# Designing an antibody Fv against ZapA

The target is cell division protein ZapA from Ferrimonas: MSPNTIEITLLERVYTVACPPGEEATLQQVAHQLNKRFLELKQRNALLSIDQLAVMASLNLTHELMSLEARTAREAQERTKKIQALENAIEQALCKRELKQPKWVESGSESQ

The starting Fv, numbered sequentially along each chain: VH: QVQLQQSDAELVKPGASVKISCKASGYTFTDFEIHWVKQKPEQGLEWIGYIDPEDGSTKYNEKFKGKATLTADKSSSTAYMQLNSLTSEDSAVYFCKMGGLDYWGQGTTLTVSS VL: DIVMTQSQKFMSTSLGNRVSVTCKASQNVYYYLAWFQQKPGQSPKTLIYSADTRLSGVPDRFTGSGSGTDFTLTINNVQSEDLAEYFCQQFHSSPHTFGGGTKLEIK

Backbone model:
């Protein structure tokens, strides 16, 4: 069984990388996105070497990832608050009914 | 400012050889390949090949193997293309080009006379 | 060799119009395609790298799109300085072949 590899090109330099079967198009799309970042940096700083470009792009990507993780965490927290508010509103609506259901064995303990 | 400065136009006889230079400045010469392109009136552009100045490796269009020889000199940041056994079919404008970015030489016109 | 076909050799348009230059590869070249502009008597100038990435200094009215085998250079709001010949080139595999070119005339 031969390992699968493909070639990608970053700033006209060719790299051979491992590629799981069926992921060739996806990996080329990832390489395409990375190449856009390299081109942007090179056009702003024409004297940068490929090594410097790689470090700068990696730092930028890491910072973007950390920022995205922080934003995602905040958005999850806000959704949780909204869900709790909706649960409270539903509970209040149910309590306005005249007939009492049996104890809220099915859904009565909630809270947080 | 990135610049590729090519040598002057040449008028040569059939059977001769010519060496066209491409001097790079404004960037790290070894970061990008130098590509060579032939342009004849009404026939468009043909890719000749490239040289990687870092290690001297080359890749040629099979059509130009034996016709063109690509070299590079790191110390002078200059790429060269030698064309051998010239015929009228070799009369064209030849460009060097830095790979990956918008930097072309100004072109070198080669005229092969009778 | 991968053949790059620009089916229209000549195009004529008016100022302000939108025009599309097409380029078809005989084999999958993924995103490894560039678009060049060449004005009479000048060296080519790269407009679009890697199918869709506009280089610095290239006006926003130039847009590259496509992948695989079918590529398009779109010029919106055509200006008089856009009078030029436009070429595609694939750099996926050797030899890095060019399209035959499309000459844009502005009337």
């Amino acid at each position: 069984m031969s390992p699968n590899t493909i070639e990608i090109t970053l700033l006209e330099r060719v790299y051979t990388v491992a590629c799981p079967p069926g992921e060739e198009a996806t990996l080329q799309q990832v390489a395409h996105q990375l190449n856009k970042r390299f081109l942007e940096l090179k056009q702003r700083n024409a004297l940068l070497s490929i090594d410097q470009l790689a470090v700068m792009a990696s730092l930028n990507l890491t910072h973007e990832l950390m920022s995205l993780e922080a934003r995602t965490a905040r958005e999850a927290q806000e959704r949780t608050k909204k869900i709790q508010a909706l649960e409270n509103a539903i509970e209040q609506a149910l309590c306005k009914r005249e007939l009492k259901q049996p104890k809220w064995v099915e859904s009565g303990s909630e809270s947080q | 400012q990135v610049q590729l400065q090519q040598s002057d136009a040449e008028l040569v006889k059939p059977g001769a050889s010519v060496k066209i230079s491409c001097k790079a400045s404004g960037y790290t010469f070894t970061d990008f390949e130098i590509h060579w392109v032939k342009q004849k009136p009404e026939q468009g552009l043909e890719w000749i090949g490239y040289i990687d100045p870092e290690d001297g490796s080359t890749k040629y269009n099979e059509k130009f193997k034996g016709k063109a020889t690509l070299t590079a000199d790191k110390s002078s940041s200059t790429a060269y293309m030698q064309l051998n056994s010239l015929t009228s079919e070799d009369s064209a404008v030849y460009f060097c080009k830095m790979g990956g970015l918008d930097y072309w030489g100004q072109g070198t016109t080669l005229t092969v006379s009778s | 060799d991968i053949v790059m076909t620009q089916s229209q050799k000549f195009m004529s348009t008016s100022l302000g119009n939108r025009v599309s230059v097409t380029c078809k590869a005989s084999q999958n070249v993924y995103y490894y395609l560039a678009w060049f502009q060449q004005k009479p008597g000048q060296s080519p100038k790269t407009l679009i790298y890697s199918a869709d990435t506009r280089l610095s200094g290239v006006p926003d009215r130039f847009t590259g799109s496509g992948s695989g085998t079918d590529f398009t250079l779109t010029i919106n709001n055509v200006q008089s300085e856009d009078l030029a010949e436009y070429f595609c080139q694939q750099f996926h595999s050797s030899p890095h072949t060019f399209g035959g070119g499309t000459k844009l005339e502005i009337k």

All structures and binding effects described here are computed predictions, and none has been measured.

## The VH loops near the target's Arg13

The first design carries VH E54D, which shortens a CDR-H2 glutamate that has no lasting contact with the target. Computationally, it binds comparably to the starting Fv, which remains the current lead. The aspartate finds no partner either, so the length of this side chain probably matters little.

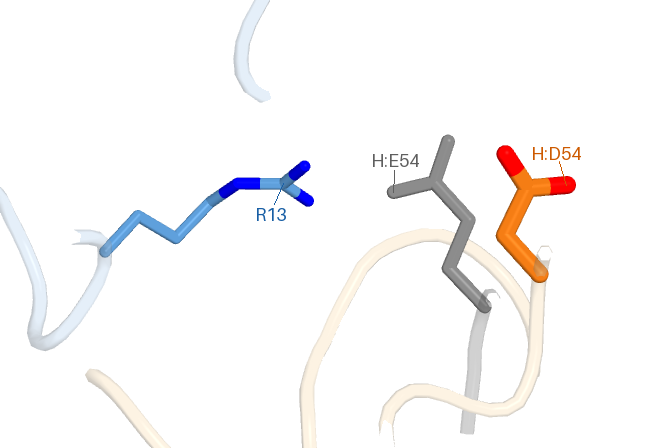
VH E54D near the target's Arg13, with the old side chain in gray, the new one in orange and target residues in blue. Only one of the repeated predictions is pictured each time, with dashes for its possible hydrogen bonds; the description keeps to bonds found in a majority of the models.

Next, VH D31E is paired with VH E54G. VH Asp31, in CDR-H1, hydrogen-bonds through its backbone to the target's Arg13 and rests against Ser49. The pair makes predicted binding no different, and neither swap is kept. The longer VH Glu31 preserves those contacts and adds a hydrogen bond to the backbone of the target's Ile50, without evident benefit. VH Gly54 stays out of contact.

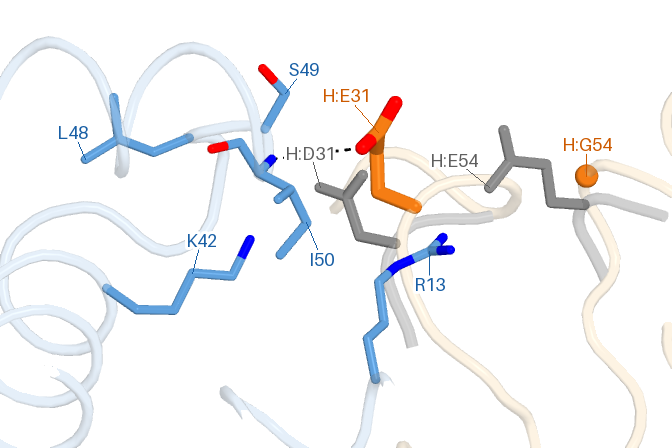
VH D31E and VH E54G, with the target's Arg13, Lys42, Leu48, Ser49 and Ile50.

## The target's helix and the surface around Glu12

VL Y31L and VL T53H both alter residues facing the target's helix. VL Tyr31, in CDR-L1, lies across Gln28, Gln29 and His32, while VL Thr53, in CDR-L2, meets Lys36 and Leu39. In the model, these swaps render the binder less sticky than the current lead, and they are dropped. No reliable pose emerges, so the new contacts are unknown. Losing the broad tyrosine ring or fitting a bulkier histidine could each be responsible.

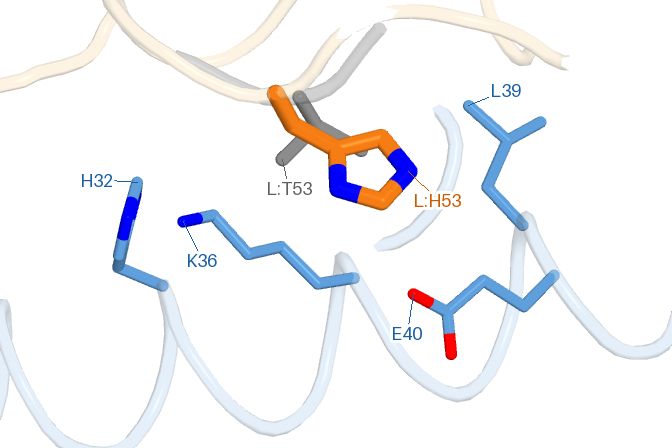
VL T53H, with the target's His32, Lys36, Leu39 and Glu40.

Another design combines VL Y49I with VL D52N. The framework residue VL Tyr49 touches the target's Leu39, and VL Asp52 forms a hydrogen bond to His32 and a salt bridge with Lys36. Assessed computationally, the binder performs like the current lead, which stays. The isoleucine still reaches Leu39, but the neutral asparagine only grazes its partners. VL Phe91 gains contact with the target's Glu12, while VL Tyr31 and VL Leu55 lose some of their packing. The salt bridge appears dispensable in this combination.

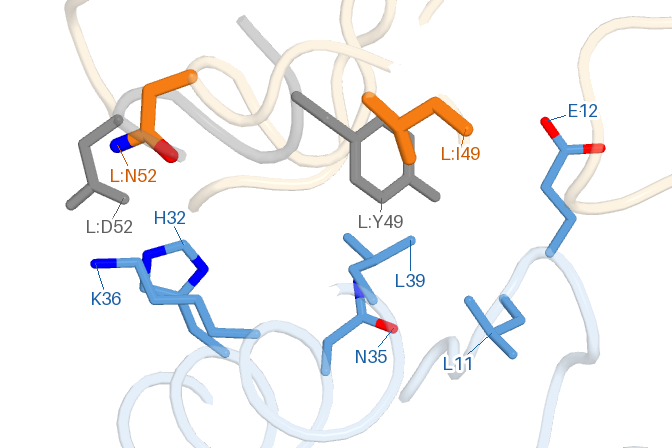
VL Y49I and VL D52N, with the target's Leu11, Glu12, His32, Asn35, Lys36 and Leu39.

VH D31T replaces the aspartate beside the target's Arg13 and Ser49, and VL S50N enlarges a serine that just brushes His32 and Asn35. The predicted binding is comparable to that of the current lead, so both are set aside. VH Thr31 keeps the backbone hydrogen bond, which needs no particular side chain, and also touches the target's Ile50. VL Asn50 settles against His32 and Asn35, with a backbone hydrogen bond to the former. Extra contacts do not guarantee a better prediction.

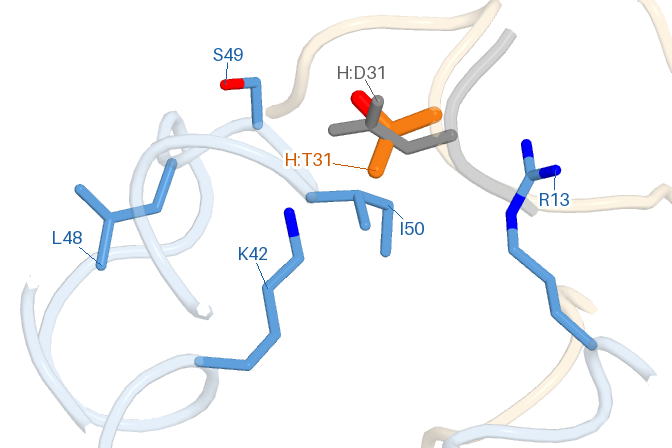
VH D31T, with the target's Arg13, Lys42, Leu48, Ser49 and Ile50.

VH T28M changes a CDR-H1 residue with no stable contact, while VL T53D puts an acid where threonine meets the target's Lys36 and Leu39. Together they leave predicted binding unchanged and are not retained. The methionine remains unengaged, and VL Tyr49 picks up contact with the target's Glu12. The aspartate touches the same residues as the threonine but forms no salt bridge, which may be why its charge brings no reward.

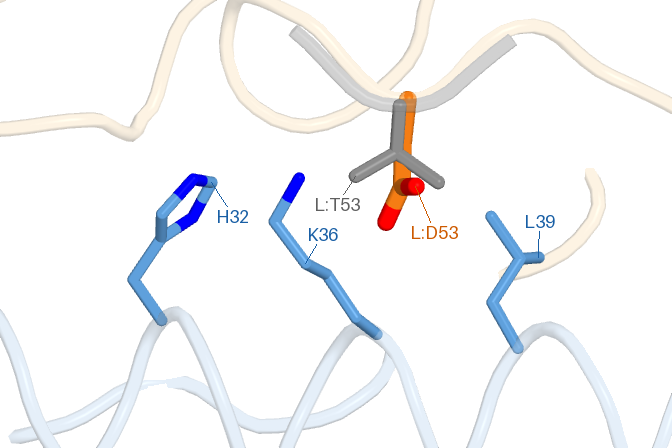
VL T53D, with the target's His32, Lys36 and Leu39.

VH Glu33, in CDR-H1, sits close to the like charge of the target's Glu12. VH E33N removes that charge, alongside VL F91D at a CDR-L3 position without steady contact. The modelled binder is no more or less sticky, and the current lead stands. The asparagine only skims the target's Glu12 and Arg13, VL Asp91 has no partner, and VL Tyr31 loses touch with Gln28. Relieving repulsion should help in principle, but any benefit here is either small or offset.

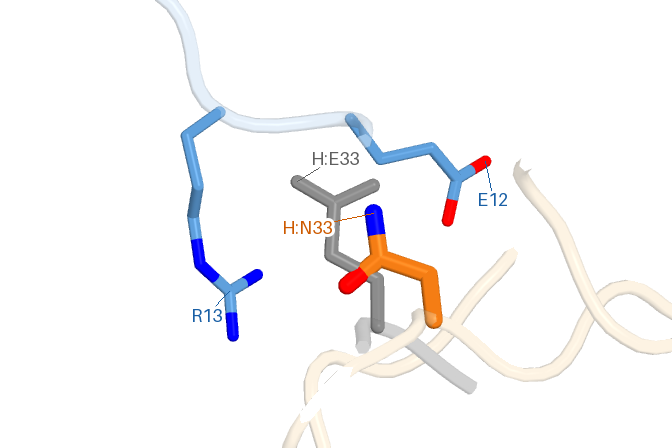
VH E33N, with the target's Glu12 and Arg13.

Within CDR-L2, VL S50T is combined with VL R54L. The serine lightly touches the target's His32 and Asn35, and the arginine is marginally in reach of Gln43. This design is predicted to perform like the current lead and is not adopted. VL Thr50 makes a backbone hydrogen bond to His32 and leans on Asn35, while VL Leu54 stays peripheral. A modestly larger polar residue again seems acceptable at VL position 50.

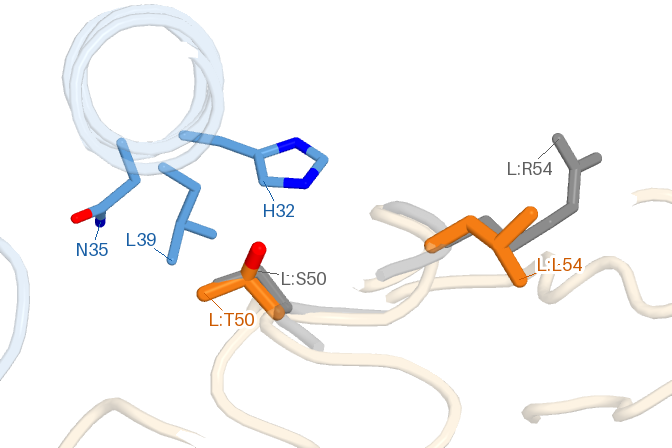
VL S50T and VL R54L, with the target's His32, Asn35 and Leu39.

VH T30Y enlarges a threonine that grazes the target's Arg13. With it comes VL S56T, where serine touches the target's Gln43 and hydrogen-bonds to it through the backbone. Computationally, the binder matches the current lead, and neither swap goes forward. The tyrosine engages Arg13 no more closely, and VL Thr56 reproduces the serine's contacts, so the interface has little reason to respond.

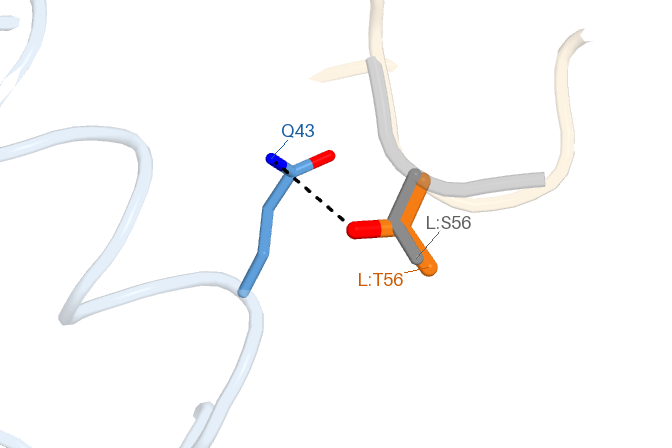
VL S56T, with the target's Gln43.

VH E33H again removes the acid near the target's Glu12, this time with VL L55S, which shrinks a leucine resting on Gln43. Predicted binding is no different, so the current lead is kept. VH His33 lies against Glu12 and makes a backbone hydrogen bond to it, and VH Leu101 gains contact with the target's Leu39 and Gln43. However, VL Ser55 hardly reaches Gln43, VL Ser56 loses its hydrogen bond, and VH Asp31 leaves the target's Ser49. The gains and losses may cancel.

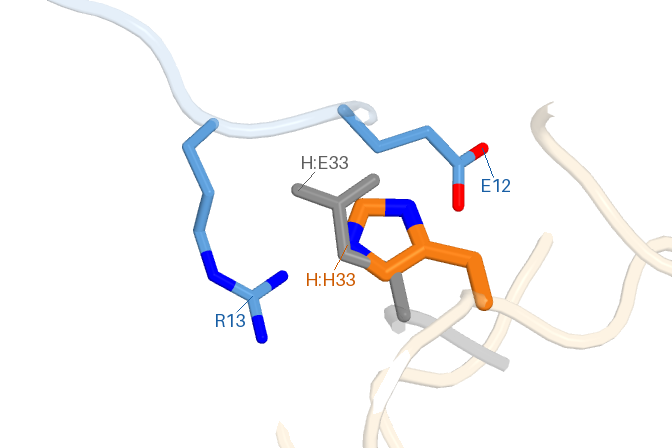
VH E33H, with the target's Glu12 and Arg13.

VH G100V and VL Y49W both add bulk. VH Gly100, in CDR-H3, offers only a backbone hydrogen bond to the target's Glu12, and VL Tyr49 touches Leu39. In the model, the pair renders the binder stickier, and this design becomes the current lead.

The valine keeps the hydrogen bond and presses against the target's Leu11 and Glu12, while the tryptophan spans Leu11, Asn35 and Leu39. VH Phe32 and the backbone of VH Gly99 also engage Glu12. Both new side chains reach Leu11, suggesting that they bury a hydrophobic patch previously left underused. Neither is tested alone, so the credit belongs to the pair.

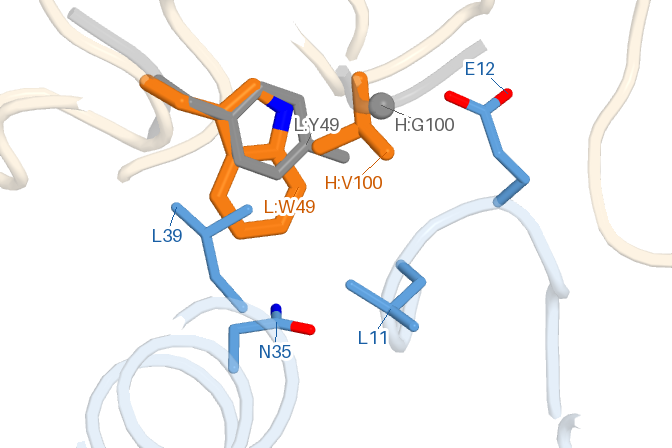
VL Y49W and VH G100V, with the target's Leu11, Glu12, Asn35 and Leu39.

## CDR-H1 and its surroundings

On this background, VH T30N replaces a threonine that has no steady contact. Assessed in the model, the binder performs like the current lead, and the swap is left behind. The asparagine is equally detached, consistent with a position outside the working interface.

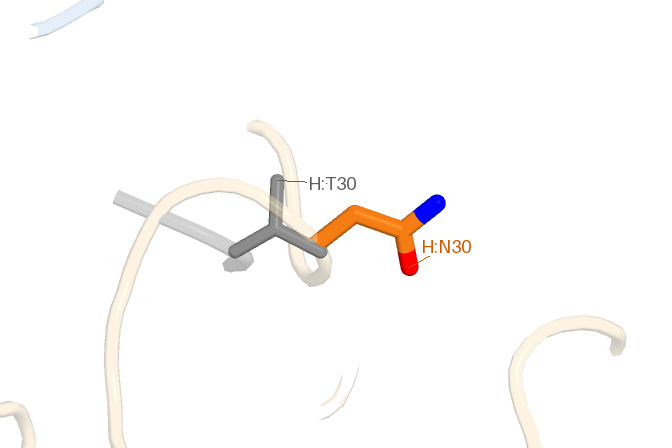
VH T30N, with no target residue close enough to be drawn.

VH E33K reverses the charge of the glutamate that now lies against the target's Glu12, and VL T53N changes the threonine beside Lys36 and Leu39. The design is computed to bind comparably to the current lead and is not carried forward. The lysine hydrogen-bonds with Glu12 through backbone atoms but forms no salt bridge. VH Leu101 gains the target's Gln43, while VH Phe32 and VH Gly99 lose their Glu12 contacts, perhaps an even trade. VL Asn53 keeps the threonine's neighbors.

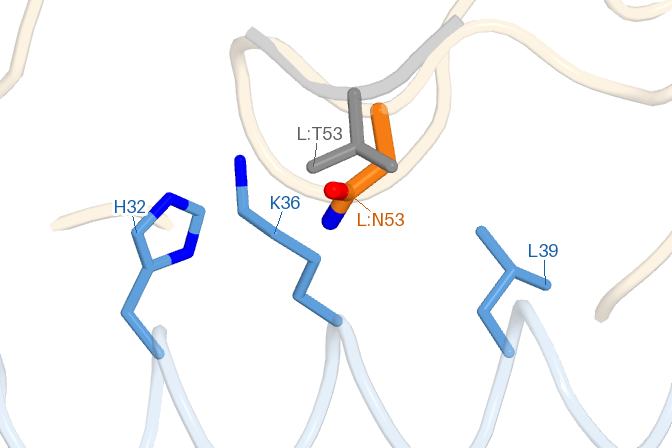
VL T53N, with the target's His32, Lys36 and Leu39.

VH F32Q is tried with VH E33N. The phenylalanine touches the target's Glu12 and Lys42, and the glutamate still crowds Glu12 with a like charge. The swaps make predicted binding stronger, and both enter the current lead.

VH Asn33 now hydrogen-bonds to Glu12, whereas VH Gln32 only brushes the ring's former partners. VH Leu101 gains the target's Gln43, and VH Gly99 loses its hydrogen bond. Trading repulsion for a polar contact is a plausible explanation, but earlier designs that removed this acid, including one with asparagine, showed no predicted gain. The benefit may depend on VH Gln32 or on the newly packed surroundings.

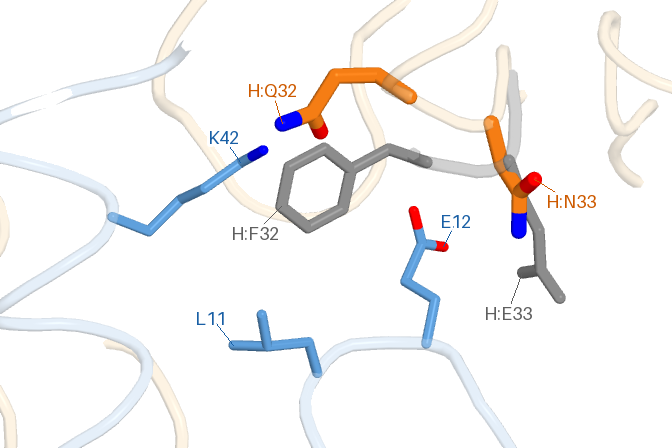
VH F32Q and VH E33N, with the target's Leu11, Glu12 and Lys42.

The single swap VH Y27D replaces a tyrosine with no lasting target contact. It renders the modelled binder stickier and joins the current lead. The aspartate itself scarcely reaches the target's Leu47, but neighboring VH Thr28 now rests on that leucine. VL Tyr31 gains a hydrogen bond to the target's Gln29, and VH Asn33 loses one to Glu12. The loop may sit differently, although these contacts do not clearly explain the gain.

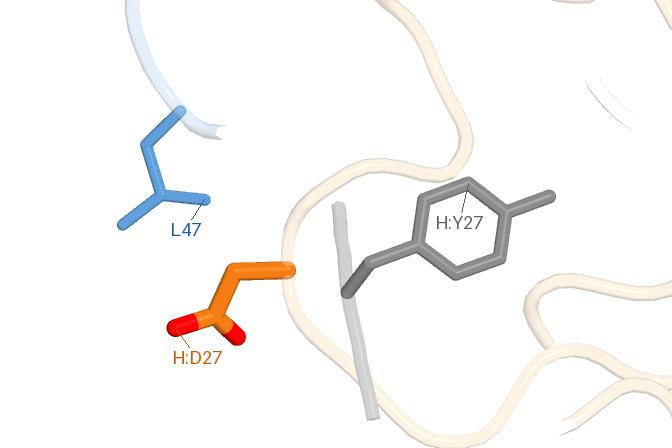
VH Y27D, with the target's Leu47.

## The flanks of the site and the helix face

VH T28I alters the threonine touching the target's Ala46 and Leu47, while VL Y30W enlarges a CDR-L1 tyrosine touching Gln28. The binder is predicted to outperform the current lead and takes its place. The isoleucine keeps only Leu47, a suitably nonpolar partner, and the tryptophan extends over the target's Glu24, Ala25 and Gln28. VH Asp31 also gains a salt bridge with the target's Arg13. Broader coverage of the helix may help, but the contributions cannot be separated.

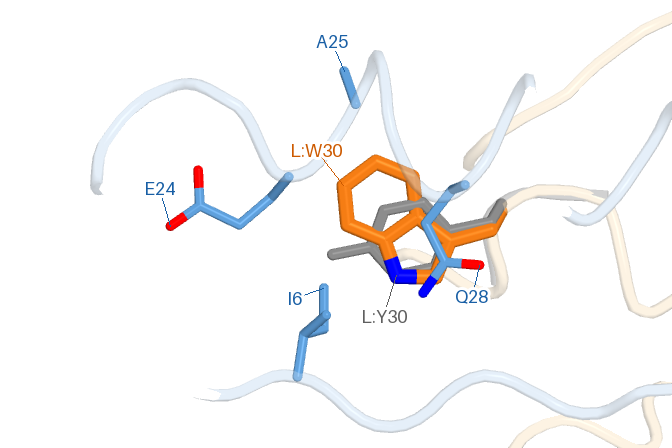
VL Y30W, with the target's Ile6, Glu24, Ala25 and Gln28.

VL Y31D puts a short acid in place of the ring lying across the target's Gln28, Gln29 and His32. Computationally, the binder compares unfavorably with the current lead, and the swap is discarded. The aspartate retains only His32, and VL Trp49 loses the target's Leu11 and Asn35. The tyrosine probably both covers the helix and steadies nearby packing, which also fits the poorer prediction for the design containing leucine here.

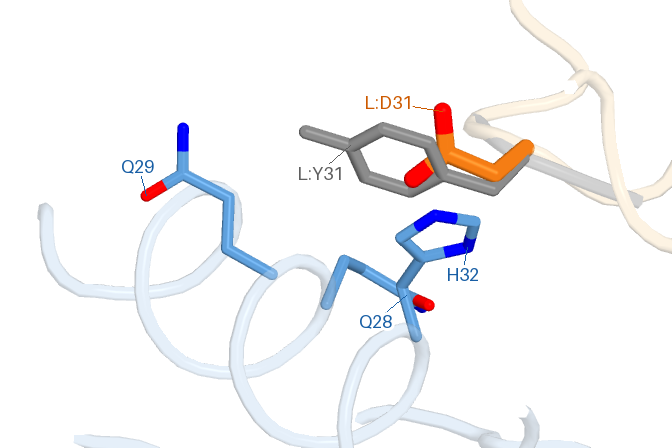
VL Y31D, with the target's Gln28, Gln29 and His32.

VL S50I and VL D52E change residues that now both hydrogen-bond to the target's His32, with VL Asp52 also salt-bridged to Lys36. They make predicted binding far weaker, and the current lead is retained.

The pose shifts, leaving the isoleucine against the target's Lys36, Leu39 and Glu40 and the glutamate without a stable partner. CDR-H3 finds new contacts, but VH Asp31 loses its Arg13 salt bridge, VH Tyr103 leaves the target's Ala46, and VL Trp30 leaves Glu24. Earlier designs tolerated asparagine or threonine at VL position 50 and asparagine at VL position 52. This spot may therefore need compact polar groups, though either swap could cause the disruption.

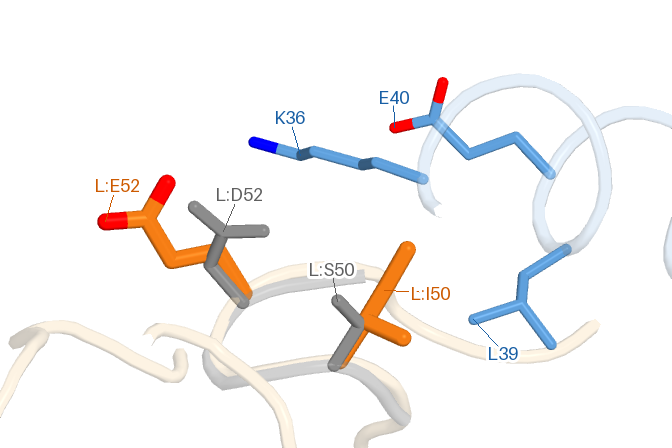
VL S50I and VL D52E, with the old binder laid onto the new pose beside the target's Lys36, Leu39 and Glu40.

## The whole interface

The best design overall carries VH Y27D, T28I, F32Q, E33N and G100V, together with VL Y30W and Y49W. It is predicted to bind far better than the starting Fv, and its interface is modelled with confidence.

Its sequence is: VH: QVQLQQSDAELVKPGASVKISCKASGDIFTDQNIHWVKQKPEQGLEWIGYIDPEDGSTKYNEKFKGKATLTADKSSSTAYMQLNSLTSEDSAVYFCKMGVLDYWGQGTTLTVSS VL: DIVMTQSQKFMSTSLGNRVSVTCKASQNVWYYLAWFQQKPGQSPKTLIWSADTRLSGVPDRFTGSGSGTDFTLTINNVQSEDLAEYFCQQFHSSPHTFGGGTKLEIK

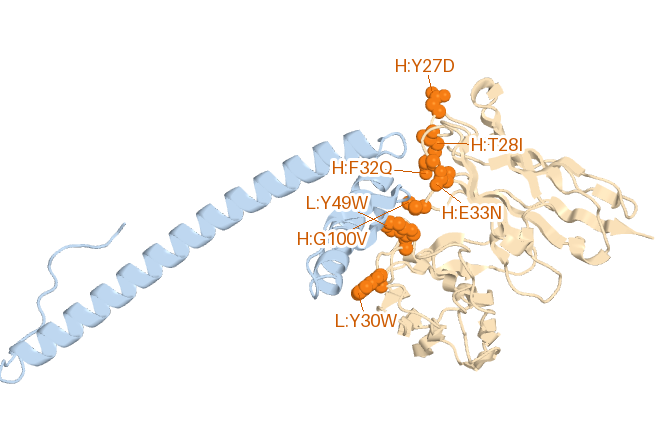
The final complex, with the target in pale blue, the binder in pale orange and the side chains that differ from the start as orange spheres.

The predictions favor hydrophobic coverage of the target's Leu11 and Leu39, supplied by VH Val100, VH Leu101 and VL Trp49. Along the helix from Glu24 to His32, they favor the broad rings of VL Trp30 and VL Tyr31, with VL Tyr32 hydrogen-bonding to the target's Gln28 and the backbone of Thr9. On the opposite flank, VH Ile28 and VH Tyr103 cover the target's Leu47 and Ala46, and the small VH Asp27 is preferred to tyrosine for unclear reasons.

Around this packing, the favored design places polar partners. VH Asn33 and VH His35 meet the target's Glu12, with VH Gln32 alongside, and VH Asp31 pairs with Arg13 and Lys42. VL Ser50 and VL Asp52 serve the target's His32, the aspartate also reaching Lys36, while the backbone of VL Ser56 holds Gln43.

The predictions argue against giving up the ring of VL Tyr31, and especially against combining a hydrophobic residue at VL position 50 with a longer acid at VL position 52. They offer little reward for the changes tried at VH positions 30 and 54, which hardly reach the target.